# Designing an antibody Fv against a DUF1573 domain

The target is a DUF1573 domain-containing protein from Peterkaempfera.

Target sequence: MQGRGNAVKDVELSGVPEDTAHGHPAATVKITNHTDRSASYAVQVDFEDSSGKTVETTVTALRNLGPGQTATLLTFGEKPAAAPTTPKIAKAQRD

Starting Fv, numbered sequentially along each chain: VH: QVQLVQSGAEVKKPGSSVKVSCKVSGGFVRALEVNWVRQAPGQGLEWMGRIFLTNGMANYAQKFQGRVTITADESTSTAYMELSSLRSEDTAVYYCARPPPGLIPDIWGQGTMVTVSS VL: DIQMTQSPSSLSASVGDRVTITCQASQDVDDDVNWYQHKPGKAPNLLISDATKLQTGVPSRFSGSGSGTHFTFTISSLQPEDIATYYCQHNDIGLTATFGQGTKLEIK

The predicted pose of the binder on its target:
């Protein structure tokens, strides 16, 4: 039955072209609803520097993703990064 | 530095609607989330809803579902909160706020007083 | 929506006193509870995030504890500048948030 739950396995991160990111940390957030009911999602992304230190955290969200459906969102850091960052899923929740 | 500047005070009659704006300056609009919080006189803080500016996705507190609409215009870096079917108990100061690092709102607009009276 | 029940609703204490405020969530919220200080005429000020994490620049006399459904906020030695209303808040990231009803703190 539906309730708030860990949704990390429903989420896949990938890169964003530089002409879209404009030097900011950025990630494409792909969400696939593997349940049999509509669900809303929230994903927290931590952007890490080369030493593994989090330099910025972002959140993106989506309402009413249908069962078996996939959506793609973009998330962006507020400050330009001096060096490349690596996005990591810090938290993903489904209602 | 990110700043949130809200539209001015409003006086409204019961049954009407109010739309408050929140202009965001000094930030990267694709990264912005704006939350709306109100405080009625003598009462506590009430979270109303939030919007992500990059995709227009809004979530609302159950209490306001059906009466509140939160929207954004990415090209002007402005979020809007519209509350309909106003009642006297909607008299409050309305704040916009946004969450920087840590995802908890800690940059706040100056507040917009909305007075609902006959 | 999750409800946050805060107690007491008001509190009067002397400088130097230990002050404790509690907050109970209507369901398990893990450690996703924040504490705000709100003074008249100013924006709310975040003191503690994720139940226990003291924010930069916040004096060490402020602390928080708890997880699950029961949360505690403490001022170890009350100072005159601590007159304010204090709120717990659950923030279900990216979805919804809920404030407690607040605790008005006054100094005798």
């Amino acid at each position: 039955m539906q309730g708030r739950g860990n949704a990390v396995k429903d989420v896949e991160l990938s890169g964003v072209p530089e002409d879209t990111a404009h030097g900011h940390p950025a990630a494409t957030v792909k969400i696939t609803n593997h349940t049999d009911r509509s669900a809303s999602y929230a994903v927290q992304v931590d952007f890490e520097d080369s030493s593994g230190k989090t330099v910025e955290t972002t959140v993106t969200a989506l309402r009413n993703l249908g069962p078996g459906q996939t959506a793609t969102l973009l998330t962006f850091g507020e400050k330009p990064a001096a060096a490349p960052t690596t996005p990591k899923i810090a938290k993903a929740q489904r209602d | 530095q990110v700043q949130l500047v809200q539209s001015g005070a409003e006086v409204k009659k019961p049954g009407s609607s109010v739309k408050v704006s929140c202009k965001v300056s000094g930030g990267f609009v694709r990264a912005l989330e704006v939350n709306w919080v109100r405080q009625a006189p003598g009462q506590g803080l009430e979270w109303m809803g939030r919007i992500f500016l990059t995709n227009g996705m809004a979530n609302y507190a159950q209490k306001f579902q059906g009466r509140v609409t939160i929207t954004a215009d990415e090209s002007t870096s402005t979020a809007y909160m519209e509350l309909s079917s106003l009642r006297s108990e909607d008299t409050a100061v309305y704040y916009c706020a946004r969450p920087p690092p840590g995802l908890i709102p800690d940059i706040w607009g100056q507040g917009t007083m909305v007075t609902v009276s006959s | 929506d999750i409800q946050m029940t805060q107690s007491p609703s008001s509190l009067s204490a002397s400088v130097g006193d230990r002050v404790t405020i509690t907050c109970q969530a209507s369901q398990d919220v893990d450690d996703d509870v924040n504490w705000y200080q709100h003074k008249p005429g100013k924006a709310p000020n975040l003191l503690i995030s994720d139940a226990t994490k003291l924010q930069t620049g916040v004096p060490s006399r402020f602390s928080g504890s708890g997880s699950g459904t029961h949360f505690t906020f403490t001022i170890s030695s009350l100072q005159p500048e601590d007159i304010a209303t204090y709120y717990c808040q659950h923030n279900d990231i990216g979805l919804t948030a809920t404030f407690g009803q607040g605790t008005k703190l006054e100094i005798k």

All structures and binding outcomes here are computed predictions, with no laboratory measurement behind them.

## Heavy CDR-H2, the base of CDR-H3 and light CDR-L3

Trial 1. Heavy F52 rests on target V59, T60 and A61, while light G94 grazes target A42, V59 and A61. In what direction, if any, would heavy F52→I / light G94→Y move binding?

Prediction: Sharply downward, so the starting design remains the running best. No reliable binding arrangement emerges. Isoleucine may cover the target strand less well than a flat ring, or tyrosine may crowd the space glycine leaves open.

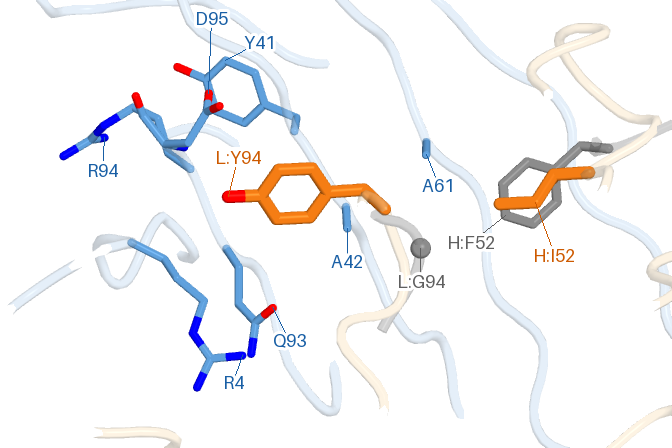
Light G94→Y and heavy F52→I near target A42, A61 and Q93, with old side chains gray, new ones orange and target residues blue. These views use one predicted model apiece and draw its polar contacts as dashes; the text goes by what most predictions agree on, which may be fewer bonds.

Trial 2. Heavy R98 forms a salt bridge with target E78, and light D92 packs and pairs with target R4. Does heavy R98→Y / light D92→E compromise binding relative to the running best?

Prediction: Yes, severely, and the pair is dropped. The variant's placement is uncertain. Glutamate keeps the negative charge, whereas tyrosine cannot form a salt bridge, making heavy 98 the likelier culprit.

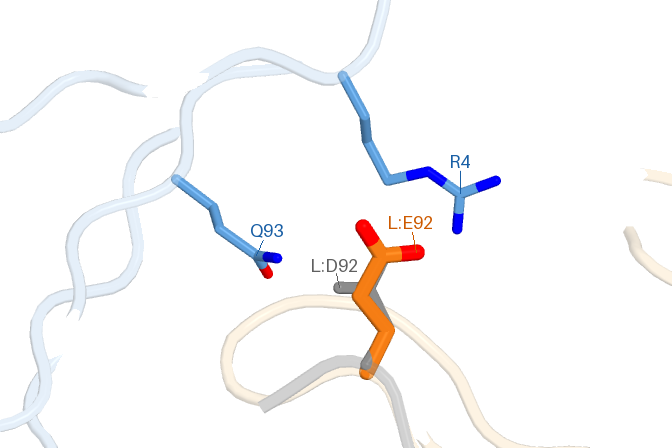
Light D92→E beside target R4 and Q93, with the variant laid onto the earlier design's pose.

Trial 3. Heavy N55 hydrogen-bonds to the backbone of target A61, and the backbone of heavy A58 bonds to target R63. What is the verdict on heavy N55→W / heavy A58→S?

Prediction: Unfavourable, with weaker binding, so neither is kept. No dependable pose is found. Serine could preserve a backbone bond, but bulky tryptophan may fit poorly where a small amide met the target strand.

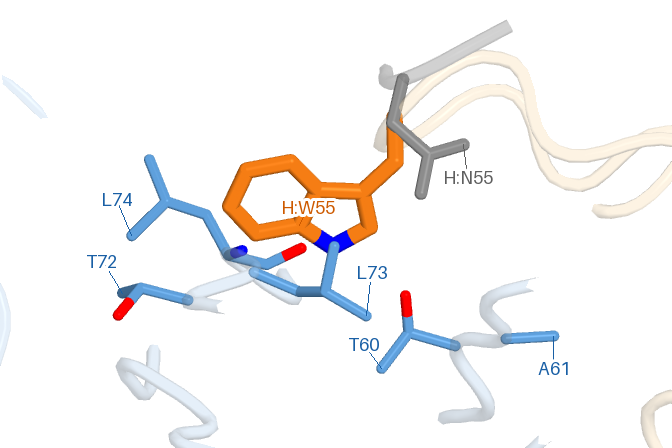
Heavy N55→W near target T60, A61 and L74, with the variant laid onto the earlier design's pose.

## Heavy CDR-H1 and the surrounding charge pairs

Trial 4. Heavy A31 sits against target F76 and E78, the latter also paired with heavy R98. What is the expected binding outcome of heavy A31→G / heavy R98→Y?

Prediction: Probably much diminished binding, and the running best stands. The fit to the target is unresolved. Glycine removes a packing methyl group and tyrosine removes a charge, so both may loosen the hold around target E78.

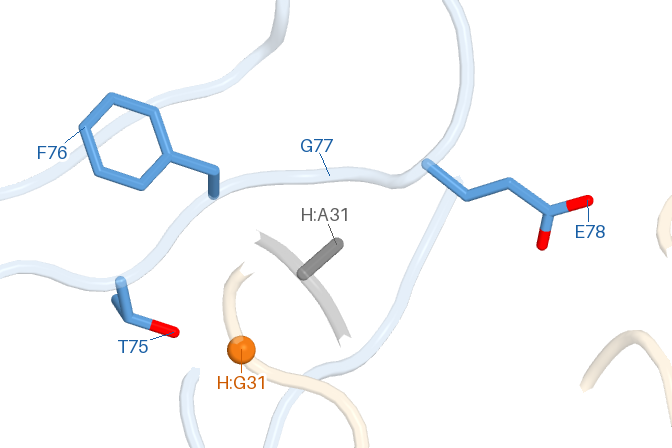
Heavy A31→G beside target F76, G77 and E78.

Trial 5. Light D32 and light D92 form salt bridges with target K91 and R4, respectively. Does the light D32→M / light D92→R variant retain less affinity than the running best?

Prediction: No, it retains about the same, and is not adopted. The Fv shifts position. Light M32 packs on target K91 and Q93, while light R92 pairs with target D95 and hydrogen-bonds to the backbone of target R94. Light D31 and D50 take over target R4, and light D50 also pairs with target K91. Meanwhile, heavy F28 leaves target H24 and F76, and heavy A31 leaves target E78. The gains and losses appear to cancel.

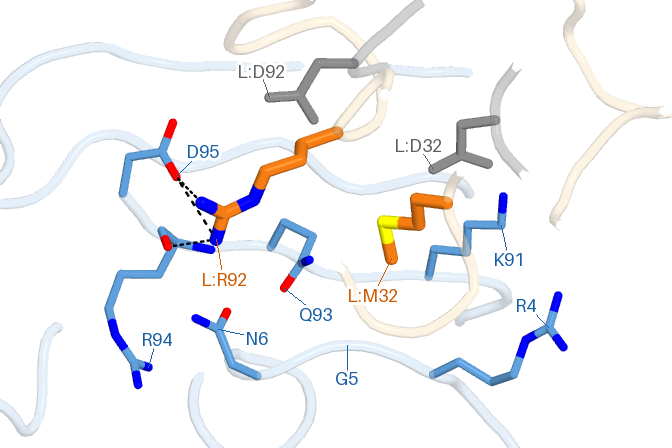
Light D92→R and light D32→M among target R4, K91, Q93 and D95.

Trial 6. Heavy A31 packs on target F76 and E78, and light G94 lies just within reach of target A42, V59 and A61. In what direction, if any, would heavy A31→S / light G94→N move binding?

Prediction: Steeply downward, and both are discarded. No trustworthy complex emerges. A hydroxyl may suit target F76 poorly. Alternatively, since tyrosine at light 94 also accompanied a large drop, that position may need glycine's smallness or backbone freedom.

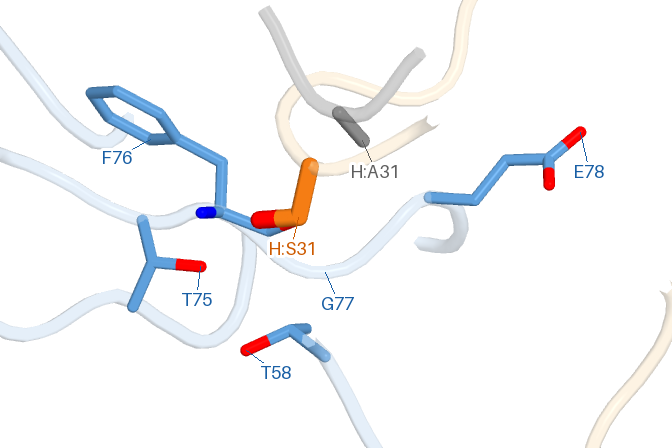
Heavy A31→S near target F76 and E78, with the variant laid onto the earlier design's pose.

Trial 7. Heavy A31 and heavy R98 both meet target E78, and the alanine also touches target F76. Does heavy A31→L / heavy R98→N compromise binding relative to the running best?

Prediction: Yes, it compromises it, and nothing carries forward. The binding geometry is unclear. Leucine may be too large for alanine's niche, while asparagine is too short and lacks the charge to stand in for arginine.

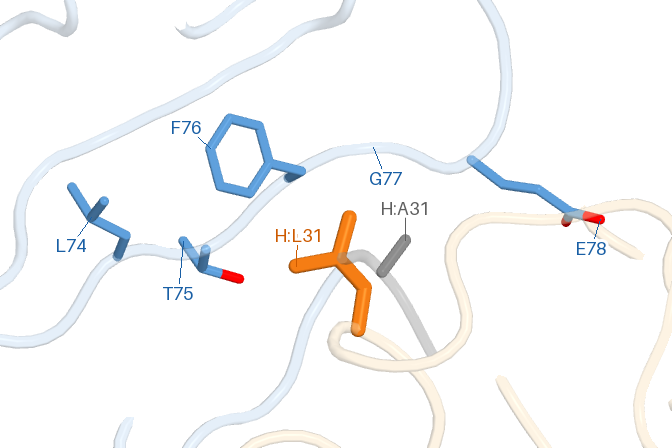
Heavy A31→L near target L74, F76 and E78.

Trial 8. Heavy R30 lies on target F76 and hydrogen-bonds to the backbone of target T20. Light I93 packs on target Q44 and K91. What is the verdict on heavy R30→N / light I93→V?

Prediction: Unfavourable, with weaker binding, so the start remains the running best. The variant has no well-defined pose. Both side chains shrink, and either could fall short of its former partners.

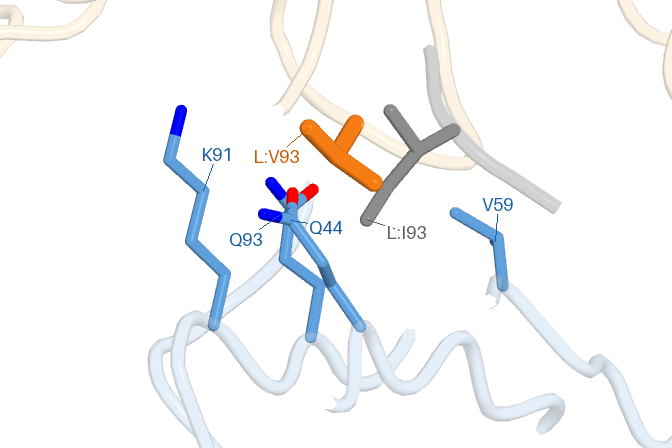
Light I93→V near target Q44, V59 and K91.

Trial 9. Heavy F28 packs on target H24, F76 and E78, close to the salt bridge from heavy R98. What is the expected binding outcome of heavy F28→T / heavy R98→E?

Prediction: Probably greatly diminished binding, and the pair is set aside. No convincing placement is found. Threonine gives up aromatic packing, and glutamate may repel target E78. Every replacement of heavy R98 has accompanied a loss, suggesting its charge matters, although none changes it alone.

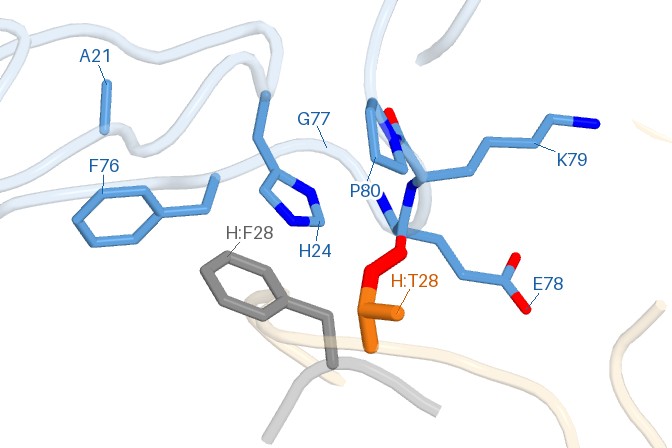
Heavy F28→T near target H24, F76 and E78.

## Heavy CDR-H3 and the light loops along the target strands

Trial 10. Neither heavy P101 nor light L95 makes lasting contact with the target. Does the heavy P101→L / light L95→F variant retain less affinity than the running best?

Prediction: No, it holds more, and becomes the running best. Light F95 packs on target R4, S40, Y41, A42 and D95, while heavy L101 only brushes target T57. Light I93 loses touch with target K91. The broad aromatic ring plausibly fills unused space, though removing proline could also help the heavy loop settle, so the credit cannot be divided.

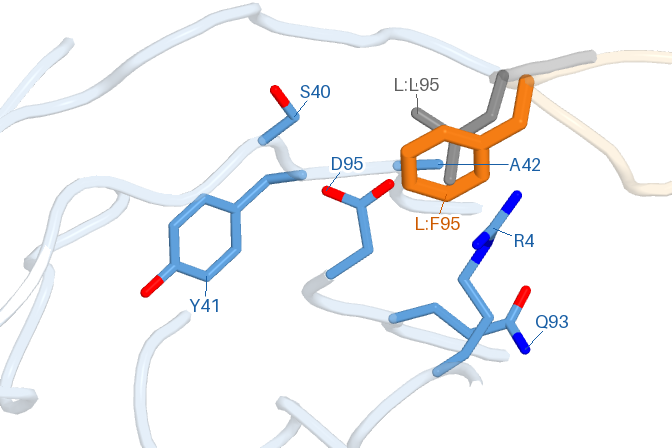
Light L95→F with target R4, S40, Y41, A42 and D95.

Trial 11. Heavy G102 makes only glancing contact with target T57. In what direction, if any, would heavy G102→K move binding?

Prediction: Upward, and the lysine joins the running best. Heavy K102 forms a salt bridge with target D46 and packs on target T57. Heavy L103 gains contact with target T54 and V55, and light I93 with target Q44. This replacement alone earns the gain, probably because lysine can lay its hydrocarbon stem on one strand and carry its charge to an acid on another.

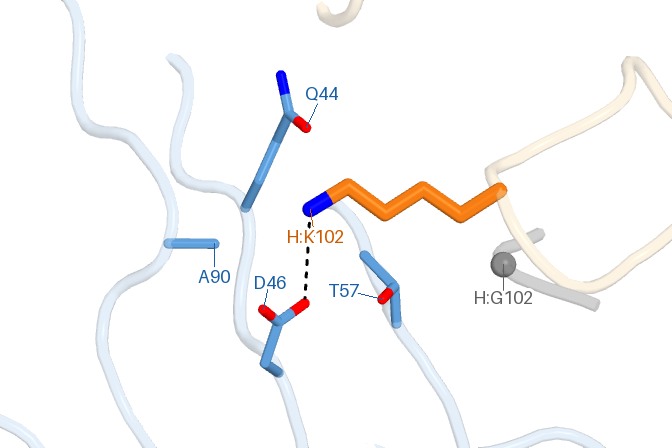
Heavy G102→K near target Q44, D46 and T57.

Trial 12. Light D32 forms a salt bridge with target K91. Does light D32→E compromise binding relative to the running best?

Prediction: No, it roughly matches it, and aspartate stays. Light E32 makes the same salt bridge, the flexible target lysine presumably accommodating either length of acid.

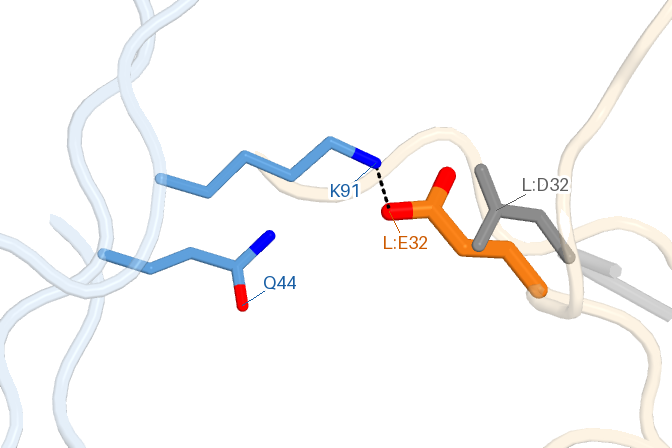
Light D32→E near target Q44 and K91.

Trial 13. Heavy T54 skims target L74 and F76, and heavy I104 packs on target E56. What is the verdict on heavy T54→I / heavy I104→R?

Prediction: Favourable. Binding improves, and both enter the running best. Heavy I54 packs on target L74 and F76, while heavy R104 lies against target E78 and forms a salt bridge with it. Heavy F28 loses contact with target H22, and heavy L32 with target E78. A nonpolar side chain now meets a hydrophobic patch and a second arginine meets an acid, so either or both may explain the gain.

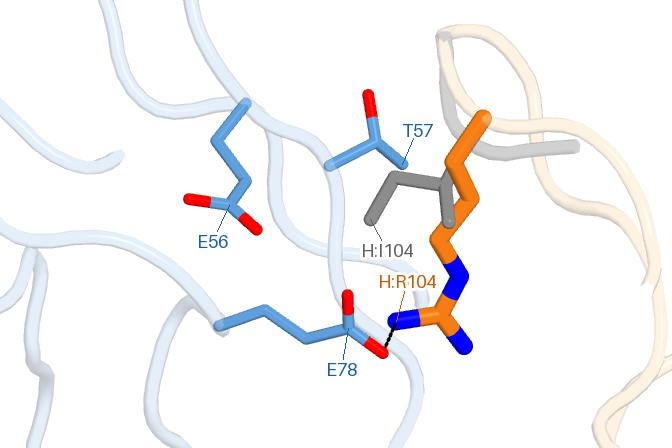
Heavy I104→R near target E56, T57 and E78.

Trial 14. Light N91, in CDR-L3, has no persistent target contact. What is the expected binding outcome of light N91→L?

Prediction: Probably unchanged binding, so asparagine is retained. Leucine makes no regular contact either, and its hydrophobic surface apparently finds nothing on the target to cover.

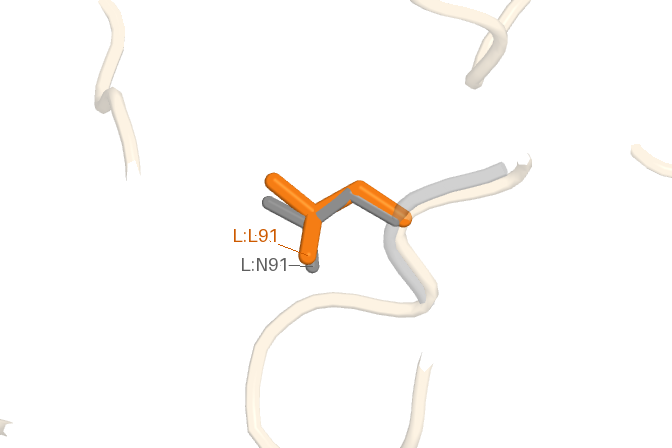
Light N91→L, with no target residue close enough to be drawn.

Trial 15. Light T96 also lacks a consistent partner on the target. Does the light T96→S variant retain less affinity than the running best?

Prediction: No, it retains about the same, and threonine stays. Serine likewise stays clear of the target, which may explain why the missing methyl matters little. Elsewhere, heavy F52 gains contact with target T60, without evident benefit.

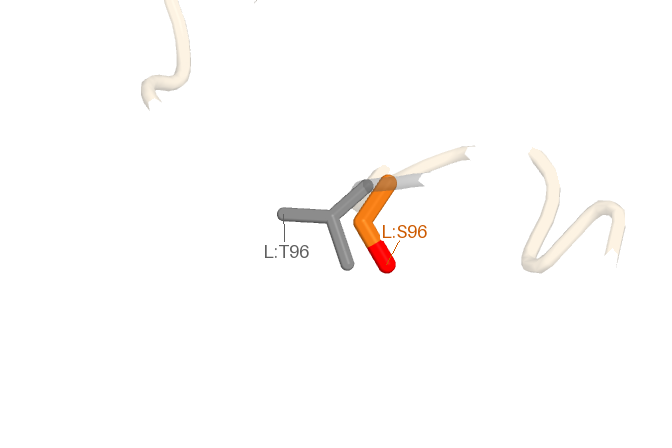
Light T96→S, with no target residue near enough to appear.

## The whole interface

The best design comes from trial 13 and carries heavy T54→I / heavy P101→L / heavy G102→K / heavy I104→R / light L95→F. It is predicted to bind far better than the start, with a confidently modelled interface.

Final sequence: VH: QVQLVQSGAEVKKPGSSVKVSCKVSGGFVRALEVNWVRQAPGQGLEWMGRIFLINGMANYAQKFQGRVTITADESTSTAYMELSSLRSEDTAVYYCARPPLKLRPDIWGQGTMVTVSS VL: DIQMTQSPSSLSASVGDRVTITCQASQDVDDDVNWYQHKPGKAPNLLISDATKLQTGVPSRFSGSGSGTHFTFTISSLQPEDIATYYCQHNDIGFTATFGQGTKLEIK

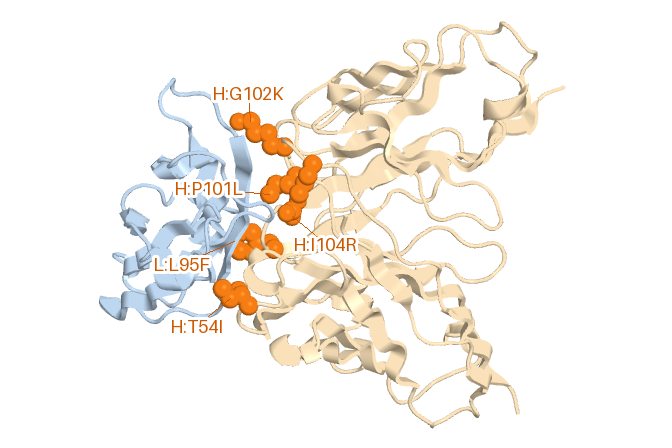
The whole final complex, with the target pale blue, the binder pale orange and side chains that differ from the start as orange spheres.

The predictions favour nonpolar coverage of the target's strands. Aromatic heavy F28, small heavy A31, branched heavy I54 and the long heavy R30 surround target F76. Heavy F52 and M57 cover the stretch from target V59 to R63, while heavy L101 and L103 extend along target T54 to V59, joined at V59 by light I93. Aromatic light F95 covers target S40 to A42.

They also favour complementary charges: arginines at heavy 98 and 104 for target E78, lysine at heavy 102 for target D46, and acids at light 32 and 92 for target K91 and R4. The light-chain pairings appear more negotiable, since a shifted pose can compensate for them.

The predictions argue against removing the charge at heavy 98, enlarging light G94, replacing heavy A31 or N55, or trimming the packing residues, though all of these warnings rest on paired replacements. The gains come where a side chain with little contact or a poorly matched partner is replaced by one that reaches a suitable patch of the target.